Interviewer: The target is a short-chain dehydrogenase from Oppiella nova: MYSMSKTALDMFTKCVALELGPKGIRANVVNPGPVKTEFIEIYRNVTKAKSDELYEEGAKRCPIGRVGEPLDVSKAVLYLTSDDASFVTGSNFVVDGGAQYV

The starting nanobody, numbered sequentially along its chain, is: QVQLVESGGGLVQAGGTLKLSCAASGSDDLPVEMAWYRQAPGKQRELVASIVFDILLLYADSVKGRFTISKDNAENTLYLRMNSLKPEDTAVYYCKAVYLEDDEFVNYWGQGTQVTVSS

Designer: All structures and changes in binding described here are computed predictions, not measurements.

Interviewer: The first round swaps E33->K in the binder's CDR1. What happens?

Designer: The variant is predicted to bind far more weakly, so the starting design remains the parent. Binder E33 forms a salt bridge with target R44. Lysine would put a positive charge opposite that arginine, which probably explains why no reliable complex emerges.

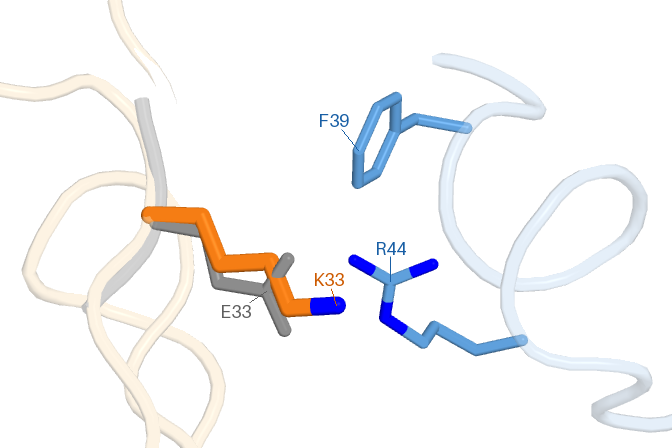
E33->K overlaid on the parent's pose near target F39 and R44, with the old side chain gray, the new one orange and target residues blue. Here and below, any dashes link polar atoms that lie close in one sampled model; the text counts only contacts that most of the models share.

Interviewer: What about D28->N, also in CDR1?

Designer: It scores about level with the parent and is not kept. The aspartate only grazes target T7, while the neutral asparagine rests against it. Neither the charge nor the closer contact seems to matter much.

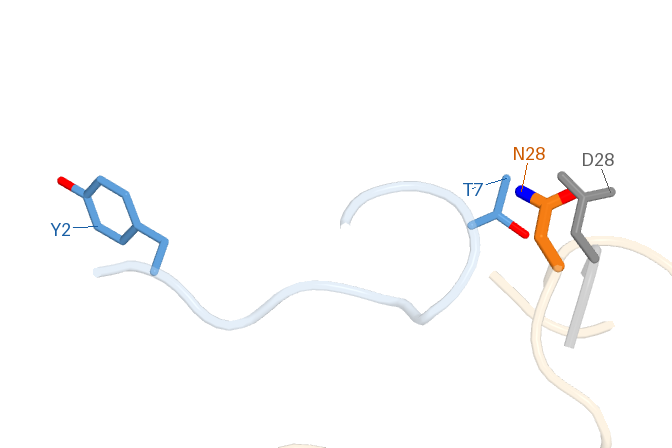
D28->N beside target Y2 and T7.

Interviewer: How does D54->Y in CDR2 fare, together with D102->I and F105->L in CDR3?

Designer: It outperforms the parent in silico and takes its place. Both aspartates hardly reach the target. Now binder Y54 lies against target A99 and Q100, while binder I102 nestles against target M4 and L9 and makes a backbone-to-backbone hydrogen bond with that methionine.

The smaller L105 gives up the phenylalanine's packing against target F39 and Y43, though binder E33 gains a hydrogen bond to that tyrosine. Replacing two little-used charges with larger, more hydrophobic groups plausibly drives the gain, but the swaps are not separated.

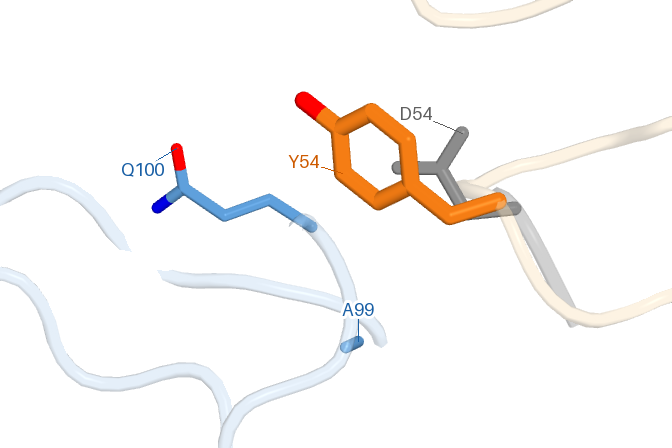
D54->Y with target A99 and Q100.

Interviewer: On that parent, what comes of L56->G in CDR2, with D103->K and L105->K in CDR3?

Designer: A much weaker binder is expected, and the parent stays. Binder L56 sits against target Y55, and glycine leaves no side chain to do so. Binder D103 only brushes target M1 and S3, as binder L105 does target Y43. Lost packing and added positive charge could both hurt, but there is no dependable model of the new contacts.

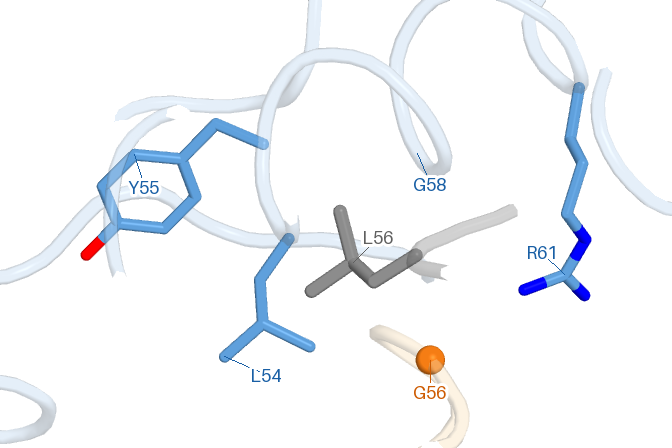
L56->G among target L54, Y55, G58 and R61.

Interviewer: And E33->Y, S50->D and L100->E, one in each CDR?

Designer: That combination scores below the parent and is dropped. Binder Y33 still leans on target Y43 but loses the glutamate's hydrogen bond to it and the salt bridge to target R44. Binder positions 50 and 100, previously marginal, gain salt bridges to target R44 and K6 respectively. Meanwhile binder V52 and F53 lose their packing against target I40 and F39. The new charge pairs apparently do not repay those losses.

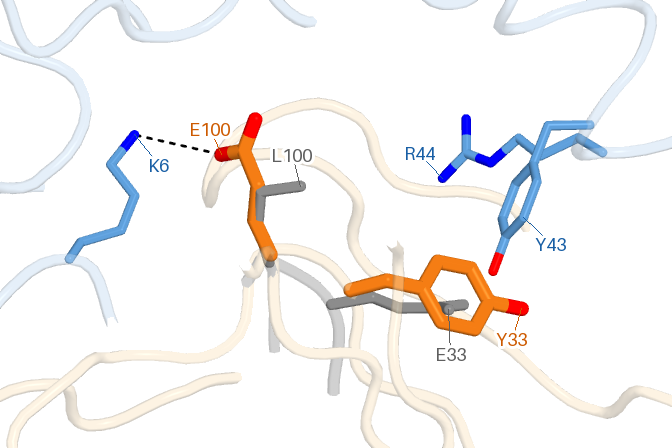
E33->Y and L100->E with target K6, Y43 and R44.

Interviewer: Suppose E33->Y comes with Y54->L and I55->F in CDR2 instead?

Designer: Predicted binding is far weaker, with no convincing placement, so none is kept. Besides removing the glutamate's bonds, this replaces the ring lying on target A99 and Q100. It also enlarges binder I55, which fits against target P34, G58 and R61 and has a backbone hydrogen bond with that arginine. Phenylalanine may be too bulky there, though any of the swaps could contribute.

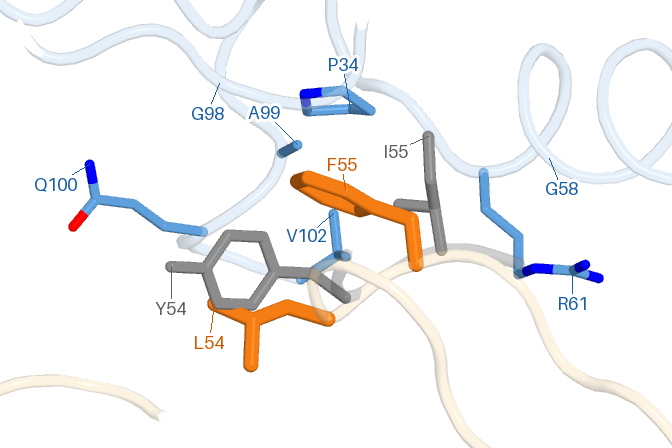
I55->F and Y54->L overlaid on the parent's pose, near target P34, G58, R61, A99 and Q100.

Interviewer: What do Y54->N and I55->T do at those same CDR2 positions?

Designer: They underperform heavily in silico, and the parent stands. Both side chains become smaller and more polar, and the complex is no longer modelled with confidence. They presumably cover less of the nonpolar surface around target P34, G58 and A99 than tyrosine and isoleucine do.

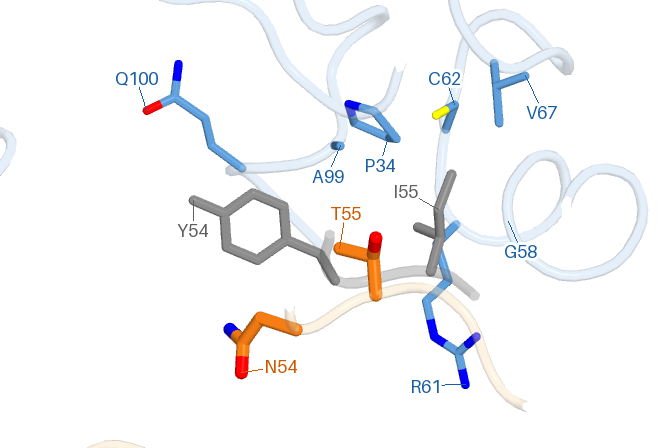
I55->T and Y54->N amid target P34, G58, R61, C62, A99 and Q100.

Interviewer: How about E33->L in CDR1 with L57->E in CDR2?

Designer: This is expected to be a far weaker binder and is set aside. Leucine cannot make the glutamate's polar bonds to target Y43 and R44. Binder L57 rests on target R61, where a glutamate could in principle form a salt bridge, but no trustworthy structure supports that. Losing the acid at binder position 33 is a likely cause, since every replacement so far accompanies a decline.

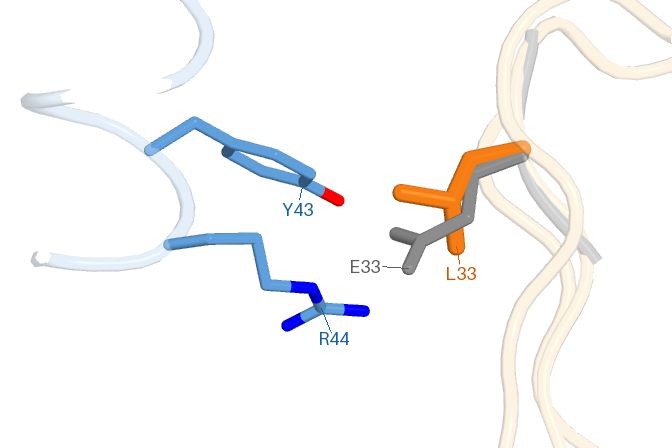
E33->L overlaid on the parent's pose beside target Y43 and R44.

Interviewer: Next come D29->Y in CDR1, and S50->V and L58->Y in CDR2. What is the result?

Designer: They score far below the parent, which is retained. Binder D29 hydrogen-bonds to the target backbone at K6 and T7, a close arrangement that a large ring probably cannot reproduce. Binder S50 is only just within reach of target R44, while binder L58 lies against target R44 and L54. The variant's placement is too uncertain to show which swap matters most.

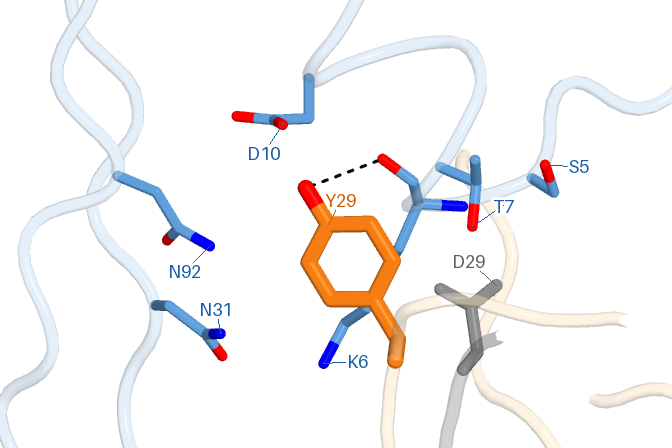
D29->Y near target S5, K6, T7 and D10.

Interviewer: What happens with V98->A and E101->N, both in CDR3?

Designer: The pair is predicted to bind more tightly and becomes the parent. Binder position 98 only skims target Y43 either way. Binder E101 lies against target S3 and M4, whereas the asparagine hydrogen-bonds to target S3 and contacts M4 and S5. A short neutral amide may suit that loop better, although the alanine could also contribute. The gain comes despite binder D29 losing its bond to the backbone of target K6.

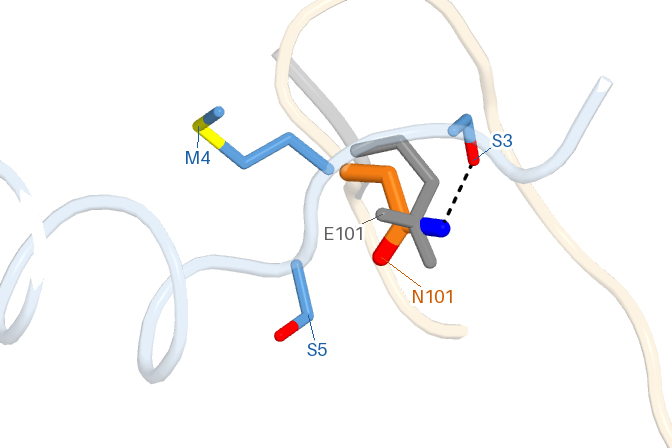
E101->N along target S3, M4 and S5.

Interviewer: And L57->Q alone, in CDR2?

Designer: Predicted binding is essentially unchanged, so leucine stays. Glutamine keeps the packing against target R61 and adds a hydrogen bond to it. That bond may merely replace ones both groups would make with water.

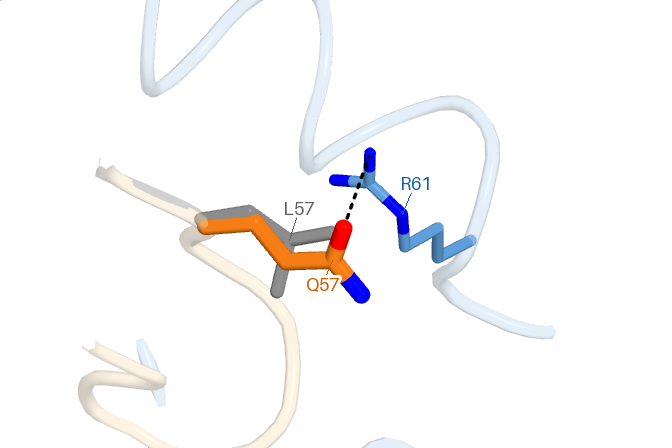
L57->Q next to target R61.

Interviewer: What about L58->P in CDR2, with A98->I and I102->F in CDR3?

Designer: That variant underperforms by a wide margin in silico and is discarded, with no credible bound arrangement. Proline could distort the backbone where binder L58 meets target R44 and L54. Phenylalanine could disturb the fit of binder I102 against target M4 and L9, and isoleucine adds bulk near target Y43. Their separate effects are unknown.

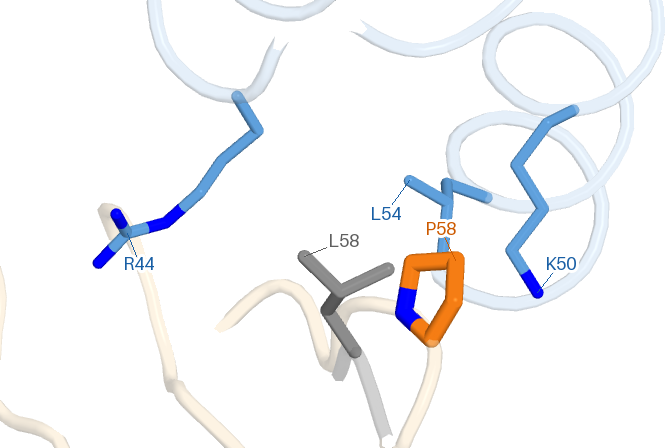
L58->P overlaid on the parent's pose near target R44, K50 and L54.

Interviewer: Y54->D and N101->E restore two starting residues. How does that round go?

Designer: It is expected to give a weaker binder, so the parent holds. The aspartate scarcely reaches target A99 and Q100, and the glutamate keeps no stable contact where the asparagine bonds to target S3. Binder I102 also loses its backbone bond with target M4. This suggests that binder Y54, N101 or both contribute to the earlier gains.

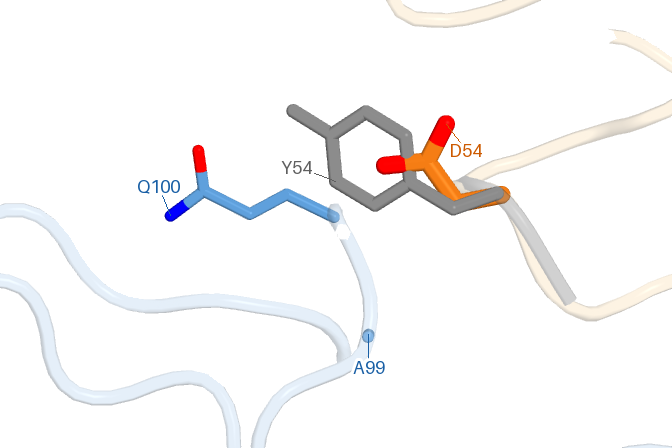
Y54->D with target A99 and Q100.

Interviewer: What does V52->I in CDR2 do?

Designer: It scores above the parent and is carried forward. Both side chains sit against target I40, and with isoleucine present, binder L56 packs against that residue too. One extra carbon probably fills out this hydrophobic cluster. As a lone swap, it can take the credit.

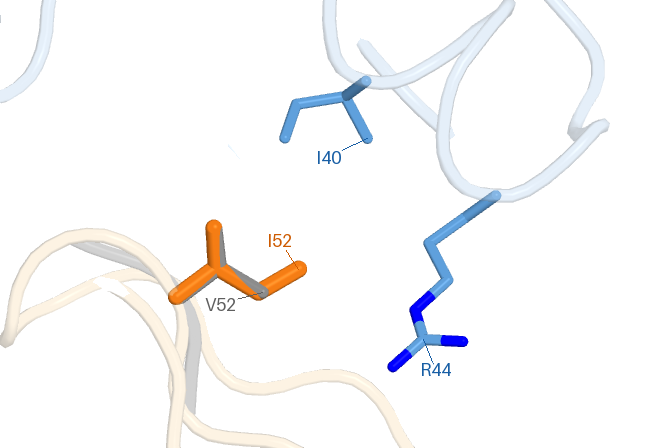
V52->I beside target I40 and R44.

Interviewer: How does Y54->N with N101->E compare?

Designer: It is predicted to bind more weakly and is not adopted. Binder N54 trades the ring's packing for hydrogen bonds to the target backbone at A99 and V102. Binder E101 still touches target S3 and M4 but loses the hydrogen bond to S3 and the contact with target S5. The binder's framework N73 also loses its bond to the backbone of target Q100. Again both positions change together, so neither alone can be blamed.

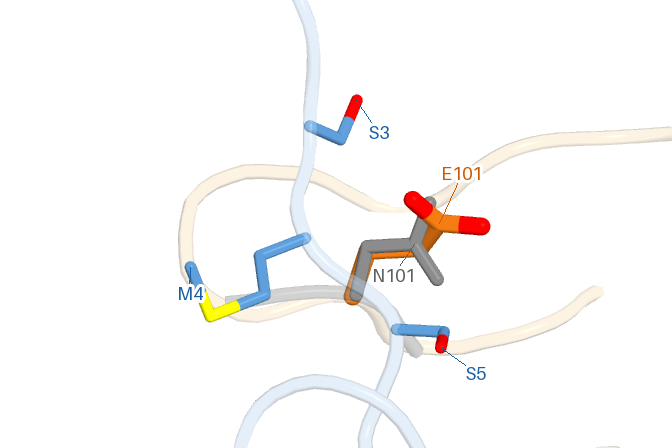
N101->E along target S3, M4 and S5.

Interviewer: And L58->F in CDR2?

Designer: It performs about the same in silico, and leucine is retained. The ring keeps the contacts with target R44 and L54 and also reaches target V46, but the binder's framework Y37 loses its hydrogen bond to target R44. Those changes may cancel.

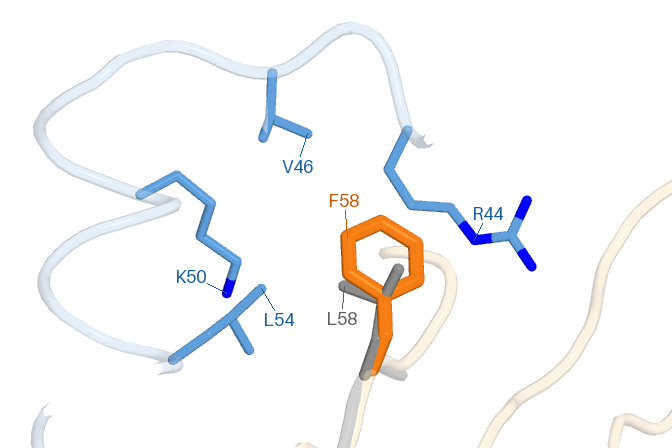
L58->F among target R44, V46, K50 and L54.

Interviewer: Which design comes out best overall?

Designer: The one carrying V52->I, D54->Y, V98->A, E101->N, D102->I and F105->L. It is predicted to bind far more tightly than the start, with a confidently modelled interface. Its sequence is: QVQLVESGGGLVQAGGTLKLSCAASGSDDLPVEMAWYRQAPGKQRELVASIIFYILLLYADSVKGRFTISKDNAENTLYLRMNSLKPEDTAVYYCKAAYLNIDELVNYWGQGTQVTVSS

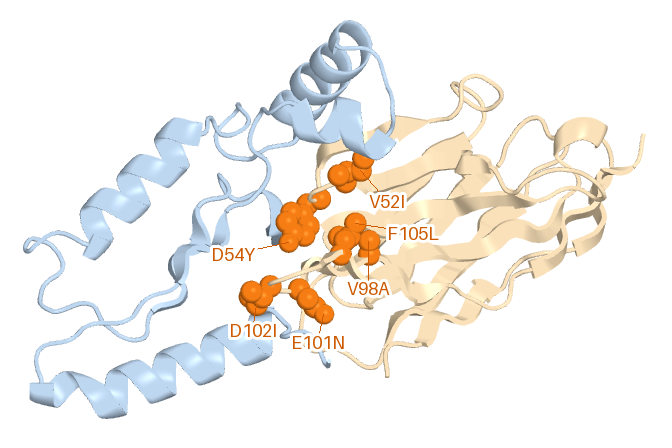
The whole final complex, with the target pale blue, the binder pale orange and side chains that differ from the start as orange spheres.

Interviewer: So what does this target want from a binder?

Designer: The predictions favor a largely hydrophobic CDR2. Binder I52 and L56 cover target I40, binder F53 meets target P34 and F39, and binder I55 fits by target P34, G58 and R61. Binder Y54 lays an aromatic ring on target A99 and Q100. There is some freedom nearby, as binder position 57 accepts glutamine and 58 accepts phenylalanine.

Around that patch, they favor an acid at binder position 33 facing target R44 and Y43, and short hydrogen-bonding side chains at binder positions 29 and 101, facing target T7 and S3 respectively. Binder position 102 suits an aliphatic residue against target M4 and L9. Support is most direct for binder E33 and I52, since the other preferences rest on modelled contacts or combined swaps.

They argue against a positive charge at binder position 33 and, less certainly, against glycine or proline at 56 and 58, small polar residues at 54 and 55, and large rings at 29, 55 or 102. Extra hydrogen bonds or salt bridges are not enough to improve predicted binding when existing packing is lost along the way.